Designing a minibinder against the flagellar export chaperone FliS

The binder covers a mostly helical surface of FliS from Nitrospirota, formed by a stretch in the middle of the chain and another near the C terminus. Nonpolar side chains make up much of this surface, with polar and charged ones among them. The binder is an 89-residue miniprotein that meets it with its second and third helices.

Target sequence: MQEQELSSPDVNELNRIKTILMLYEGASNFTKIARKKMEVGDSIGRSHYIGKTSAIIRELSNSLTMDGGDISRNLRNLYDFVHGCLHKAETQNDTKALDEAEKVIEILRSAWKELSSKN

Starting binder sequence: SIEDLTPEEREELAEAVKTIKKEVERKKEIAKNNPNPLSAFLDEAPELWKEFSEEFENIKSEKVKELLKLILIMIIVEGILELIEEENQ

Folding the sequences together gives this model.
């Protein structure tokens, strides 16, 4: 971490963006693991890693704010969609629903990774 | 924030935003030709990010670049939500 991260509103916002990126990276990894568990018929593993993914999405939904306005509302609506997909993947072994959840998480992870990189 | 931009930076931002909106809308219209428009758009969205990241290198102002990254996220999310709503209706 750079020594100049203290006492600036821009530094606090950058740290928040990095925290959000870490959550997206975790969600992306758990979704990929859940997919592998589904592929080999490991339903205990499926439920476990979907559960971890859902917990991260819940955390993102509860603490996410860029400005508290339209973007936050839109992201919460998108997270509600992801929760629905994860629920279908868990309860119905719905691999298409998991695929849609993973794709949304990957898009958001990639976007936030770019926001957290350089300068 | 947008309020800190010079008139030249605001013009640069406005023009780039128009280009982003046009391209996202084009991708959405192409996706609607697919039997599953949401899935088709989700497959294309990472390419949008890569494409605009390359175009953002031509932006002179670092403030405008950072704002454009945030705006691109907003526009892509809005596009996804619109396709979700159309499938539900």
């Amino acid at each position: 971490m750079q020594e100049q991260e203290l006492s600036s509103p821009d530094v606090n916002e950058l740290n928040r963006i990095k925290t959000i990126l870490m959550l997206y990276e975790g969600a992306s990894n758990f979704t990929k693991i859940a997919r592998k568990k589904m592929e080999v018929g490991d339903s205990i593993g499926r439920s476990h890693y979907i559960g971890k993914t859902s917990a991260i999405i819940r955390e993102l939904s509860n603490s996410l704010t860029m400005d508290g306005g339209d973007i936050s509302r839109n992201l919460r609506n998108l997270y509600d969609f992801v929760h629905g997909c994860l629920h279908k993947a868990e309860t119905q072994n719905d691999t298409k629903a998991l695929d849609e959840a993973e794709k949304v998480i990957e898009i958001l992870r990639s976007a936030w990774k770019e926001l957290s990189s350089k300068n | 924030s947008i309020e800190d931009l010079t008139p030249e930076e605001r013009e640069e931002l406005a023009e780039a935003v128009k280009t982003i909106k046009k391209e996202v809308e084009r991708k959405k219209e192409i996706a609607k030709n697919n039997p599953n428009p949401l899935s088709a758009f989700l497959d294309e969205a990472p390419e949008l990010w890569k494409e605009f990241s390359e175009e953002f290198e031509n932006i002179k102002s670092e403030k405008v670049k950072e704002l454009l990254k945030l705006i691109l996220i907003m526009i892509i999310v809005e596009g996804i939500l619109e396709l979700i709503e159309e499938e539900n209706q």

Nothing here is measured: every structure and every effect on binding comes from a computer prediction.

At the start, the binder's second helix lays L38 against target F81, L42 and A45 against target I107, and W49 against target A111 and E114. Binder S39 and D43 make a hydrogen bond and a salt bridge, respectively, with target K103. The third helix runs from K69, paired with target E114, to I84, beside target F81. Each variant is made from the incumbent, the best design so far, and compared with it.

1. The first variant changes K to R at position 69 and V to L at position 77, and predicted affinity is about the same. Both sites are in the third helix. The lysine forms a salt bridge with target E114, whereas the arginine only grazes that residue. The valine touches target N74 and L78, while the longer leucine reaches L75, L78 and L108. A polar loss may offset a nonpolar gain, or neither may matter much. The starting design remains the incumbent.

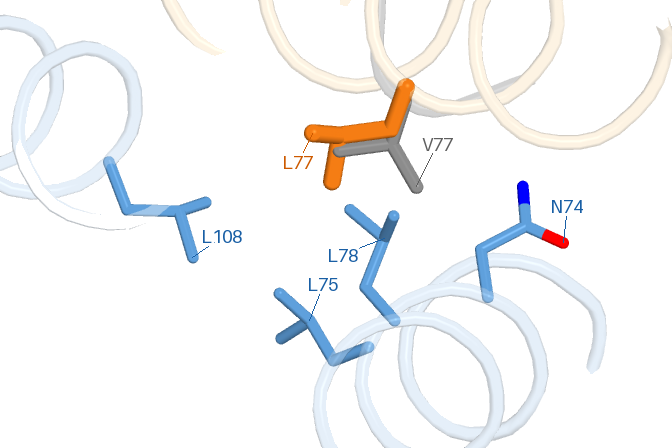
V to L at binder position 77 near target N74, L75, L78 and L108, with the old side chain gray, the new one orange and target residues blue, as in all the close-ups. The close-ups each come from a single predicted structure, whose polar contacts are dashed; the description keeps to bonds found in a majority of the models.

2. With M to Q at position 74, predicted binding is stronger. This third-helix residue rests against target I71 both before and after, so the contacts alone do not explain the gain. Glutamine has nearly the reach of methionine but ends in an amide, which may better suit a spot bordered by the target's polar D70 and N74. The variant becomes the incumbent.

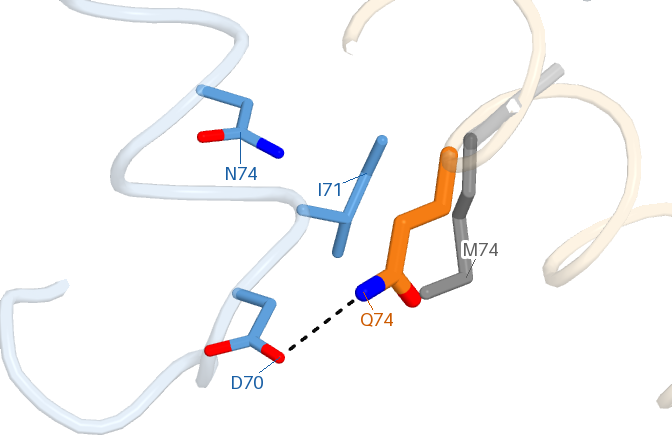
M to Q at binder position 74, with target D70, I71 and N74.

3. Changing Q to T at position 74 puts the variant behind in the prediction. Glutamine leans on target I71, but with threonine the binder cannot be placed reliably, so there are no new contacts to read. Threonine is polar too, but it is short, branches close to the backbone and is less at home in a helix. Taken with methionine, this suggests that the site prefers length and a polar tip together. Q74 stays.

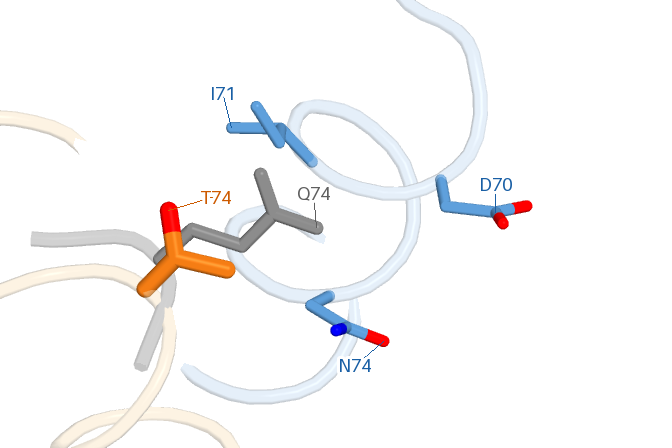
Q to T at binder position 74, with target D70, I71 and N74.

4. K to R at position 63 leaves predicted affinity essentially unchanged. Neither side chain makes a lasting contact with the target from this part of the third helix. Exchanging one long, positive residue for another outside the interface would be expected to do little, and the edit is not kept.

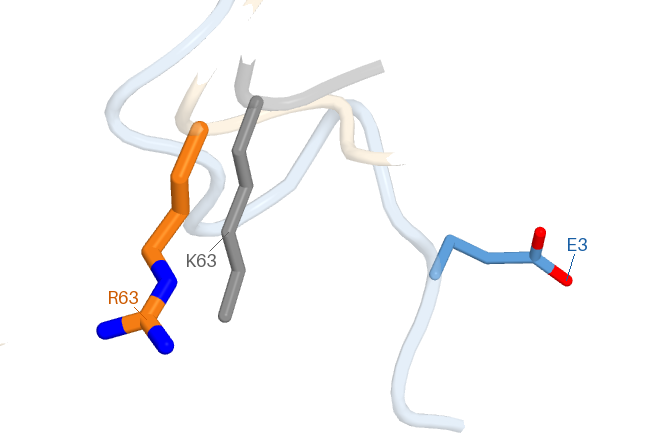
K to R at binder position 63, with target E3.

5. For E to Q at position 78, the prediction shows no real difference in binding. The glutamate, in the third helix, lies near target D70, where two negative charges could repel. Glutamine removes the charge and just brushes target N74. The repulsion may be mild to begin with, as it often is where water screens the charges. The incumbent keeps E78.

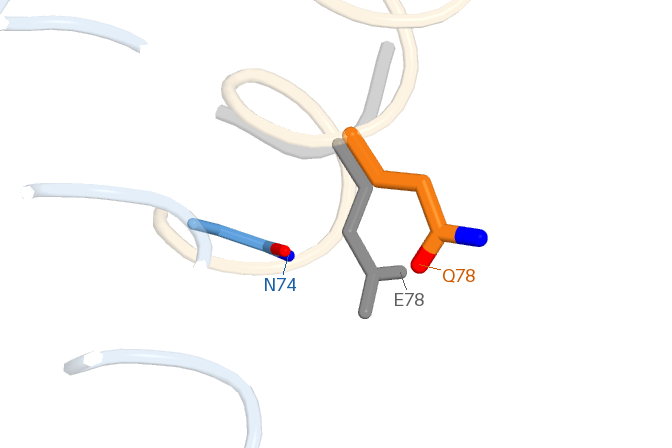
E to Q at binder position 78, with target N74.

6. After L to H at position 81, predicted binding is much weaker. The leucine extends from the third helix to target N74, N77 and L78, and the histidine variant has no dependable modelled position on the target. Although two of those neighbors are asparagines, the site seems to need a nonpolar side chain that fits against L78. A flat, polar ring would match that shape poorly and cost more to take out of water. L81 is retained.

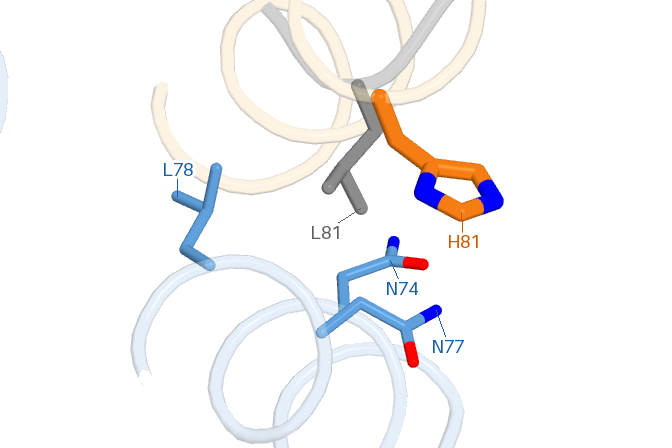
L to H at binder position 81, with target N74, N77 and L78.

7. E to A at position 66 comes out level with the incumbent in the prediction. Neither residue engages the target consistently from this site in the third helix. Since most of the side chain and its charge can go without effect, the glutamate probably contributes little to the interface. The edit is not carried forward.

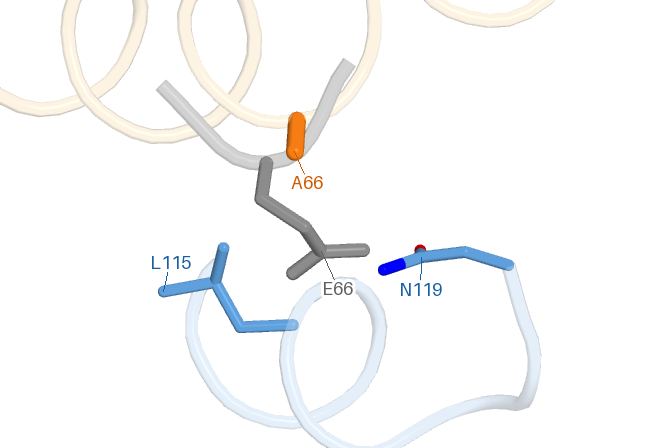
E to A at binder position 66, with target L115 and N119.

8. This variant combines K to Q at position 69 with Q to M at position 74, and its predicted affinity is lower. In the incumbent, K69 lies against target L115 and hydrogen-bonds to the backbone of S117, while Q74 touches I71. The variant's placement is too uncertain to show what replaces these contacts. Methionine has already fared worse than glutamine at position 74, so that reversal could be enough, and the cost of losing the lysine is unknown. Both edits are dropped.

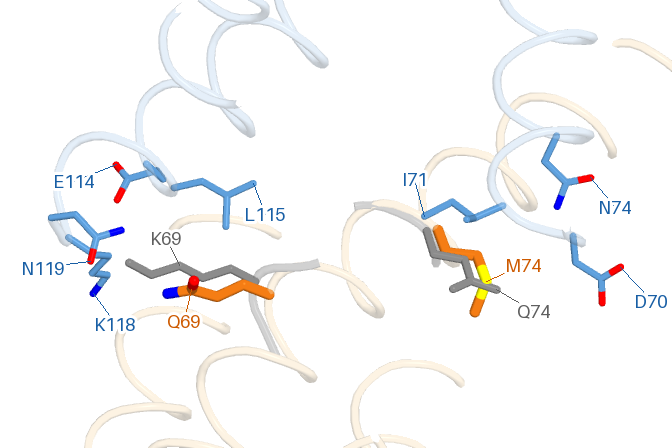
K to Q at binder position 69 and Q to M at position 74, with target D70, I71, N74, E114, L115, K118 and N119.

9. L to W at position 42 comes out ahead in the prediction. The leucine, in the second helix, contacts target K103, V104 and I107. Tryptophan keeps K103 and I107, leaves V104 and adds E106 and S110, and the whole binder shifts. Binder F41 now meets I107, and W49 gains contact and a hydrogen bond with S110. In exchange, binder L38 leaves target F81, and S39 and D43 lose their polar bonds to K103. The broad ring and the new seating apparently outweigh those losses. This is the new incumbent.

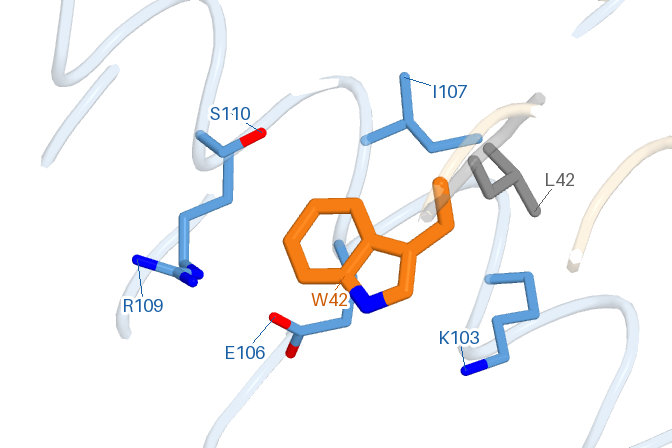
L to W at binder position 42, with the old binder laid onto the new pose and target K103, E106, I107, R109 and S110 drawn.

10. Pairing I to G at position 73 with I to R at position 80 gives far lower predicted affinity. In the incumbent's third helix, I73 contacts target A111, W112 and L115, and I80 contacts L78, I107 and L108. No trustworthy arrangement emerges for the variant. Glycine removes a side chain and tends to loosen a helix, while arginine brings a charge to a nonpolar patch. Either could be responsible, and both isoleucines stay.

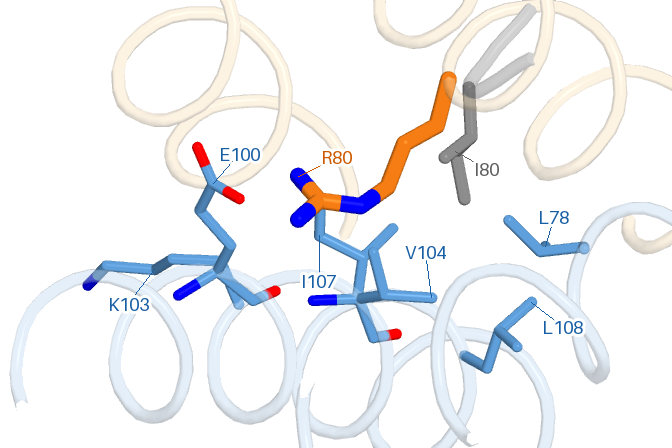
I to R at binder position 80, with the variant laid onto the earlier design's pose and target L78, E100, K103, V104, I107 and L108 drawn.

11. The variant with S to A at position 39 and F to W at position 56 falls far behind in the prediction. Both sites are in the second helix, where S39 only skims target K103 and F56 sits against L115 and N119. After the edits, it is unclear how the binder would dock. The larger ring may crowd its neighbors, but the effect of losing the serine cannot be separated from that. Neither edit is kept.

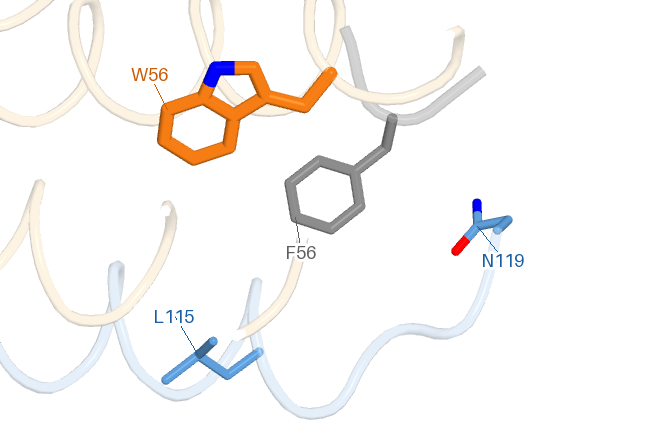
F to W at binder position 56, with target L115 and N119.

12. With E to K at position 57 and I to F at position 73, predicted binding is much stronger. Position 57, in the second helix, has no persistent target contact with either charge. At position 73, phenylalanine keeps the isoleucine's contacts with target A111, W112 and L115 and also reaches L75 and L108. Elsewhere, binder L38 gains target K103 and binder K69 leaves L115. Better filling of a hydrophobic pocket is a plausible reason, although no variant separates it from the charge reversal. Both edits pass into the incumbent.

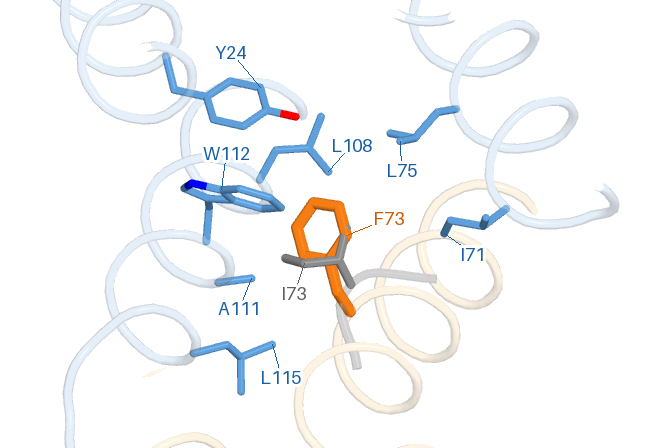
I to F at binder position 73, with target Y24, I71, L75, L108, A111, W112 and L115.

13. L to Y at position 70 makes no clear difference to predicted affinity. In the current incumbent, this third-helix leucine has no regular partner on the target. Tyrosine reaches target E13 and hydrogen-bonds to it, while binder I80 loses contact with V104. An exposed hydrogen bond competes with water, which may be why the new contact brings no net benefit. L70 remains.

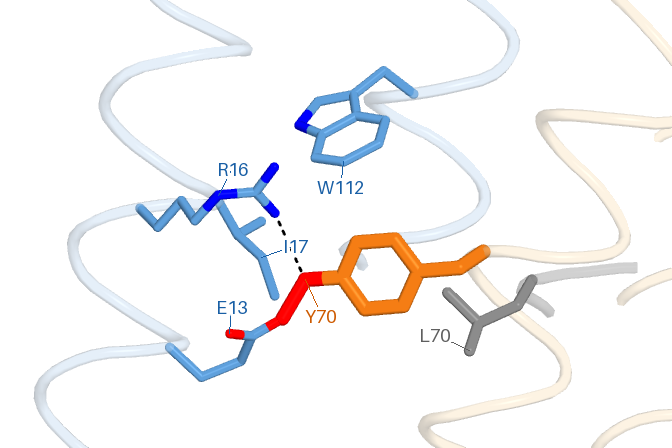
L to Y at binder position 70, with target E13, R16, I17 and W112.

14. Predicted affinity is far lower after W to I at position 42. Tryptophan spans target K103, E106, I107 and S110, whereas the isoleucine variant settles into no credible pose. Leucine also trails tryptophan here, so being hydrophobic seems insufficient. The site probably rewards a wide ring that covers I107 and the carbon portions of its polar neighbors. The incumbent keeps W42.

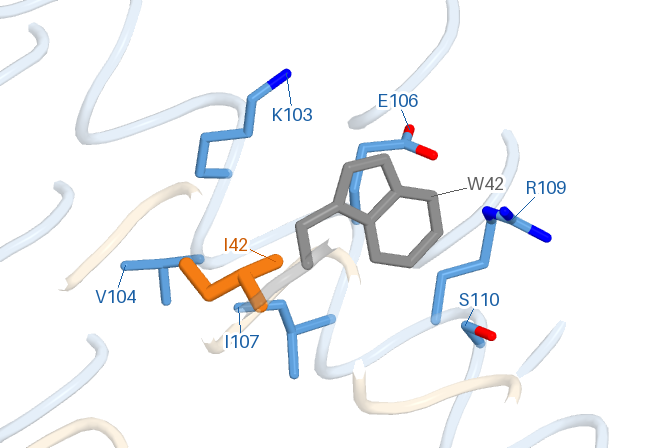
W to I at binder position 42, with the variant laid onto the earlier design's pose and target K103, V104, E106, I107, R109 and S110 drawn.

15. F to Y at position 73 makes predicted binding much weaker. The ring still contacts target L108, A111, W112 and L115, but it loses L75, and the added hydroxyl hydrogen-bonds to target Y24. That bond may not repay the cost of burying a polar group and fitting an extra atom into the pocket. F73 stays.

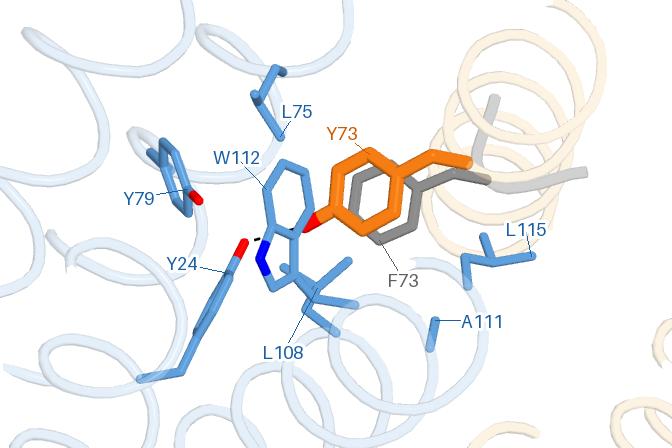
F to Y at binder position 73, with target Y24, L75, Y79, L108, A111, W112 and L115.

16. With F to Q at position 41, the variant comes out far behind in the prediction. The phenylalanine, in the second helix, covers target I107 alongside W42, and the glutamine variant cannot be docked with any certainty. An amide is presumably a poor substitute for a ring against this nonpolar residue, and the ring may also support the binder's own fold. The edit is discarded.

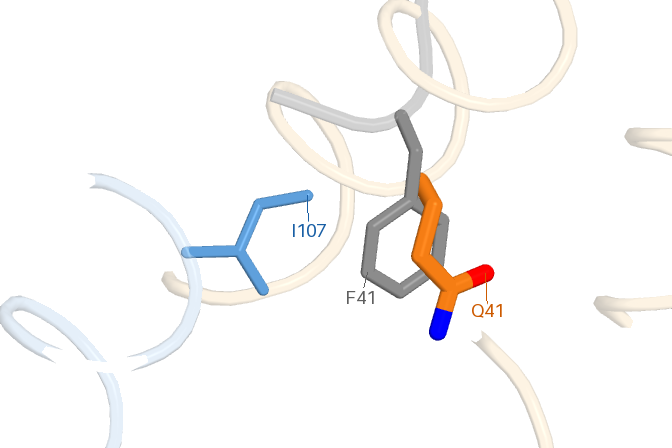
F to Q at binder position 41, with target I107.

17. E to D at position 3 together with W to Q at position 49 yields far lower predicted affinity. Binder E3 is in a loop and makes no sustained target contact. W49, in the second helix, lies across target S110, A111 and E114 and hydrogen-bonds to S110. The variant's binding mode is unresolved. Losing the large ring is the likelier cause, though the pair of edits cannot establish it. The incumbent is unchanged.

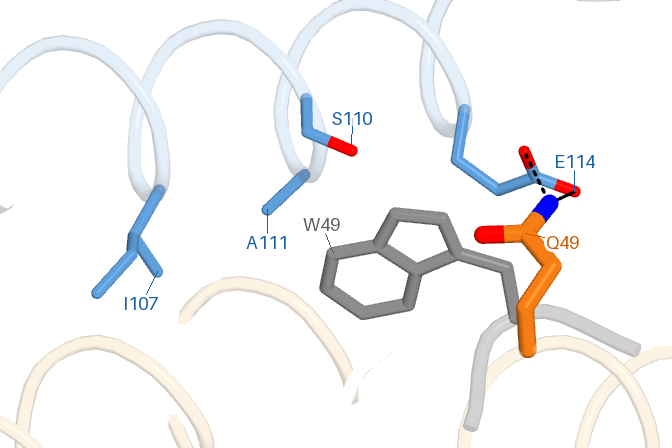
W to Q at binder position 49, with target I107, S110, A111 and E114.

18. For W to Y at position 49, predicted binding is much weaker. Tyrosine retains the contacts with target S110, A111 and E114 and the hydrogen bond to S110, and it adds one to the backbone of A111. Binder K69 also gains target L115, and binder I76 gains A111. These contacts do not account for the loss. Tryptophan's larger surface may be what matters, which would fit the glutamine variant too. W49 is kept.

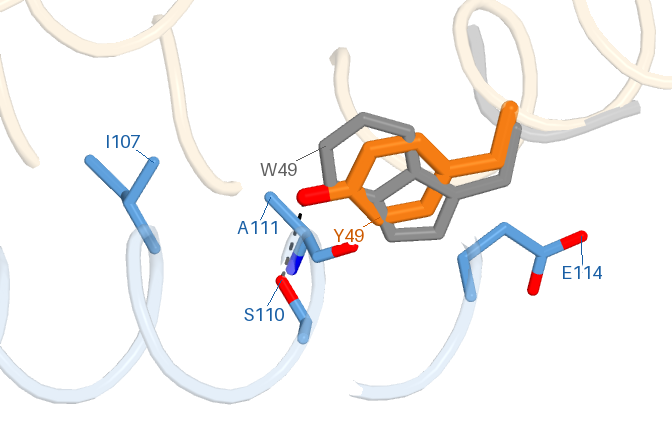
W to Y at binder position 49, with target I107, S110, A111 and E114.

The best design overall is variant 12, which carries L to W at position 42, E to K at position 57, I to F at position 73 and M to Q at position 74. Its predicted affinity is far higher than that of the starting design, and its interface is modelled with confidence.

Final binder sequence: SIEDLTPEEREELAEAVKTIKKEVERKKEIAKNNPNPLSAFWDEAPELWKEFSEEFKNIKSEKVKELLKLILFQIIVEGILELIEEENQ

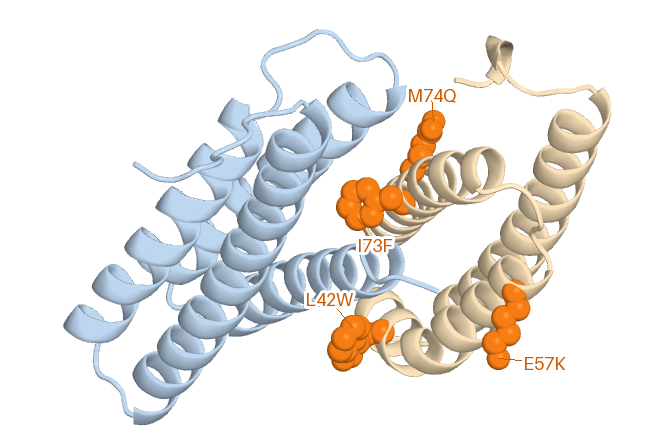
The whole final complex, with the target pale blue, the binder pale orange and the side chains that differ from the start as orange spheres.

Against this target, the predictions favor large aromatic residues on the binder's second helix: phenylalanine at 41 over target I107, tryptophan at 42 across K103 to S110, and tryptophan at 49 over S110, A111 and E114. On the third helix, they favor phenylalanine at 73 in the pocket formed by target L75, L108, A111, W112 and L115, a long polar glutamine at 74 beside I71, and leucine at 81 against L78. Binder L72, V77, I80 and I84 complete the nonpolar face, though none is tested alone.

The predictions argue against smaller side chains at 42 and 49, polar groups at 41, 73 and 81, and threonine or methionine at 74. The edits at 63, 66, 70 and 78 make little difference. An added hydrogen bond does not by itself raise predicted affinity here, and close coverage of the target's hydrophobic surface appears to count for more.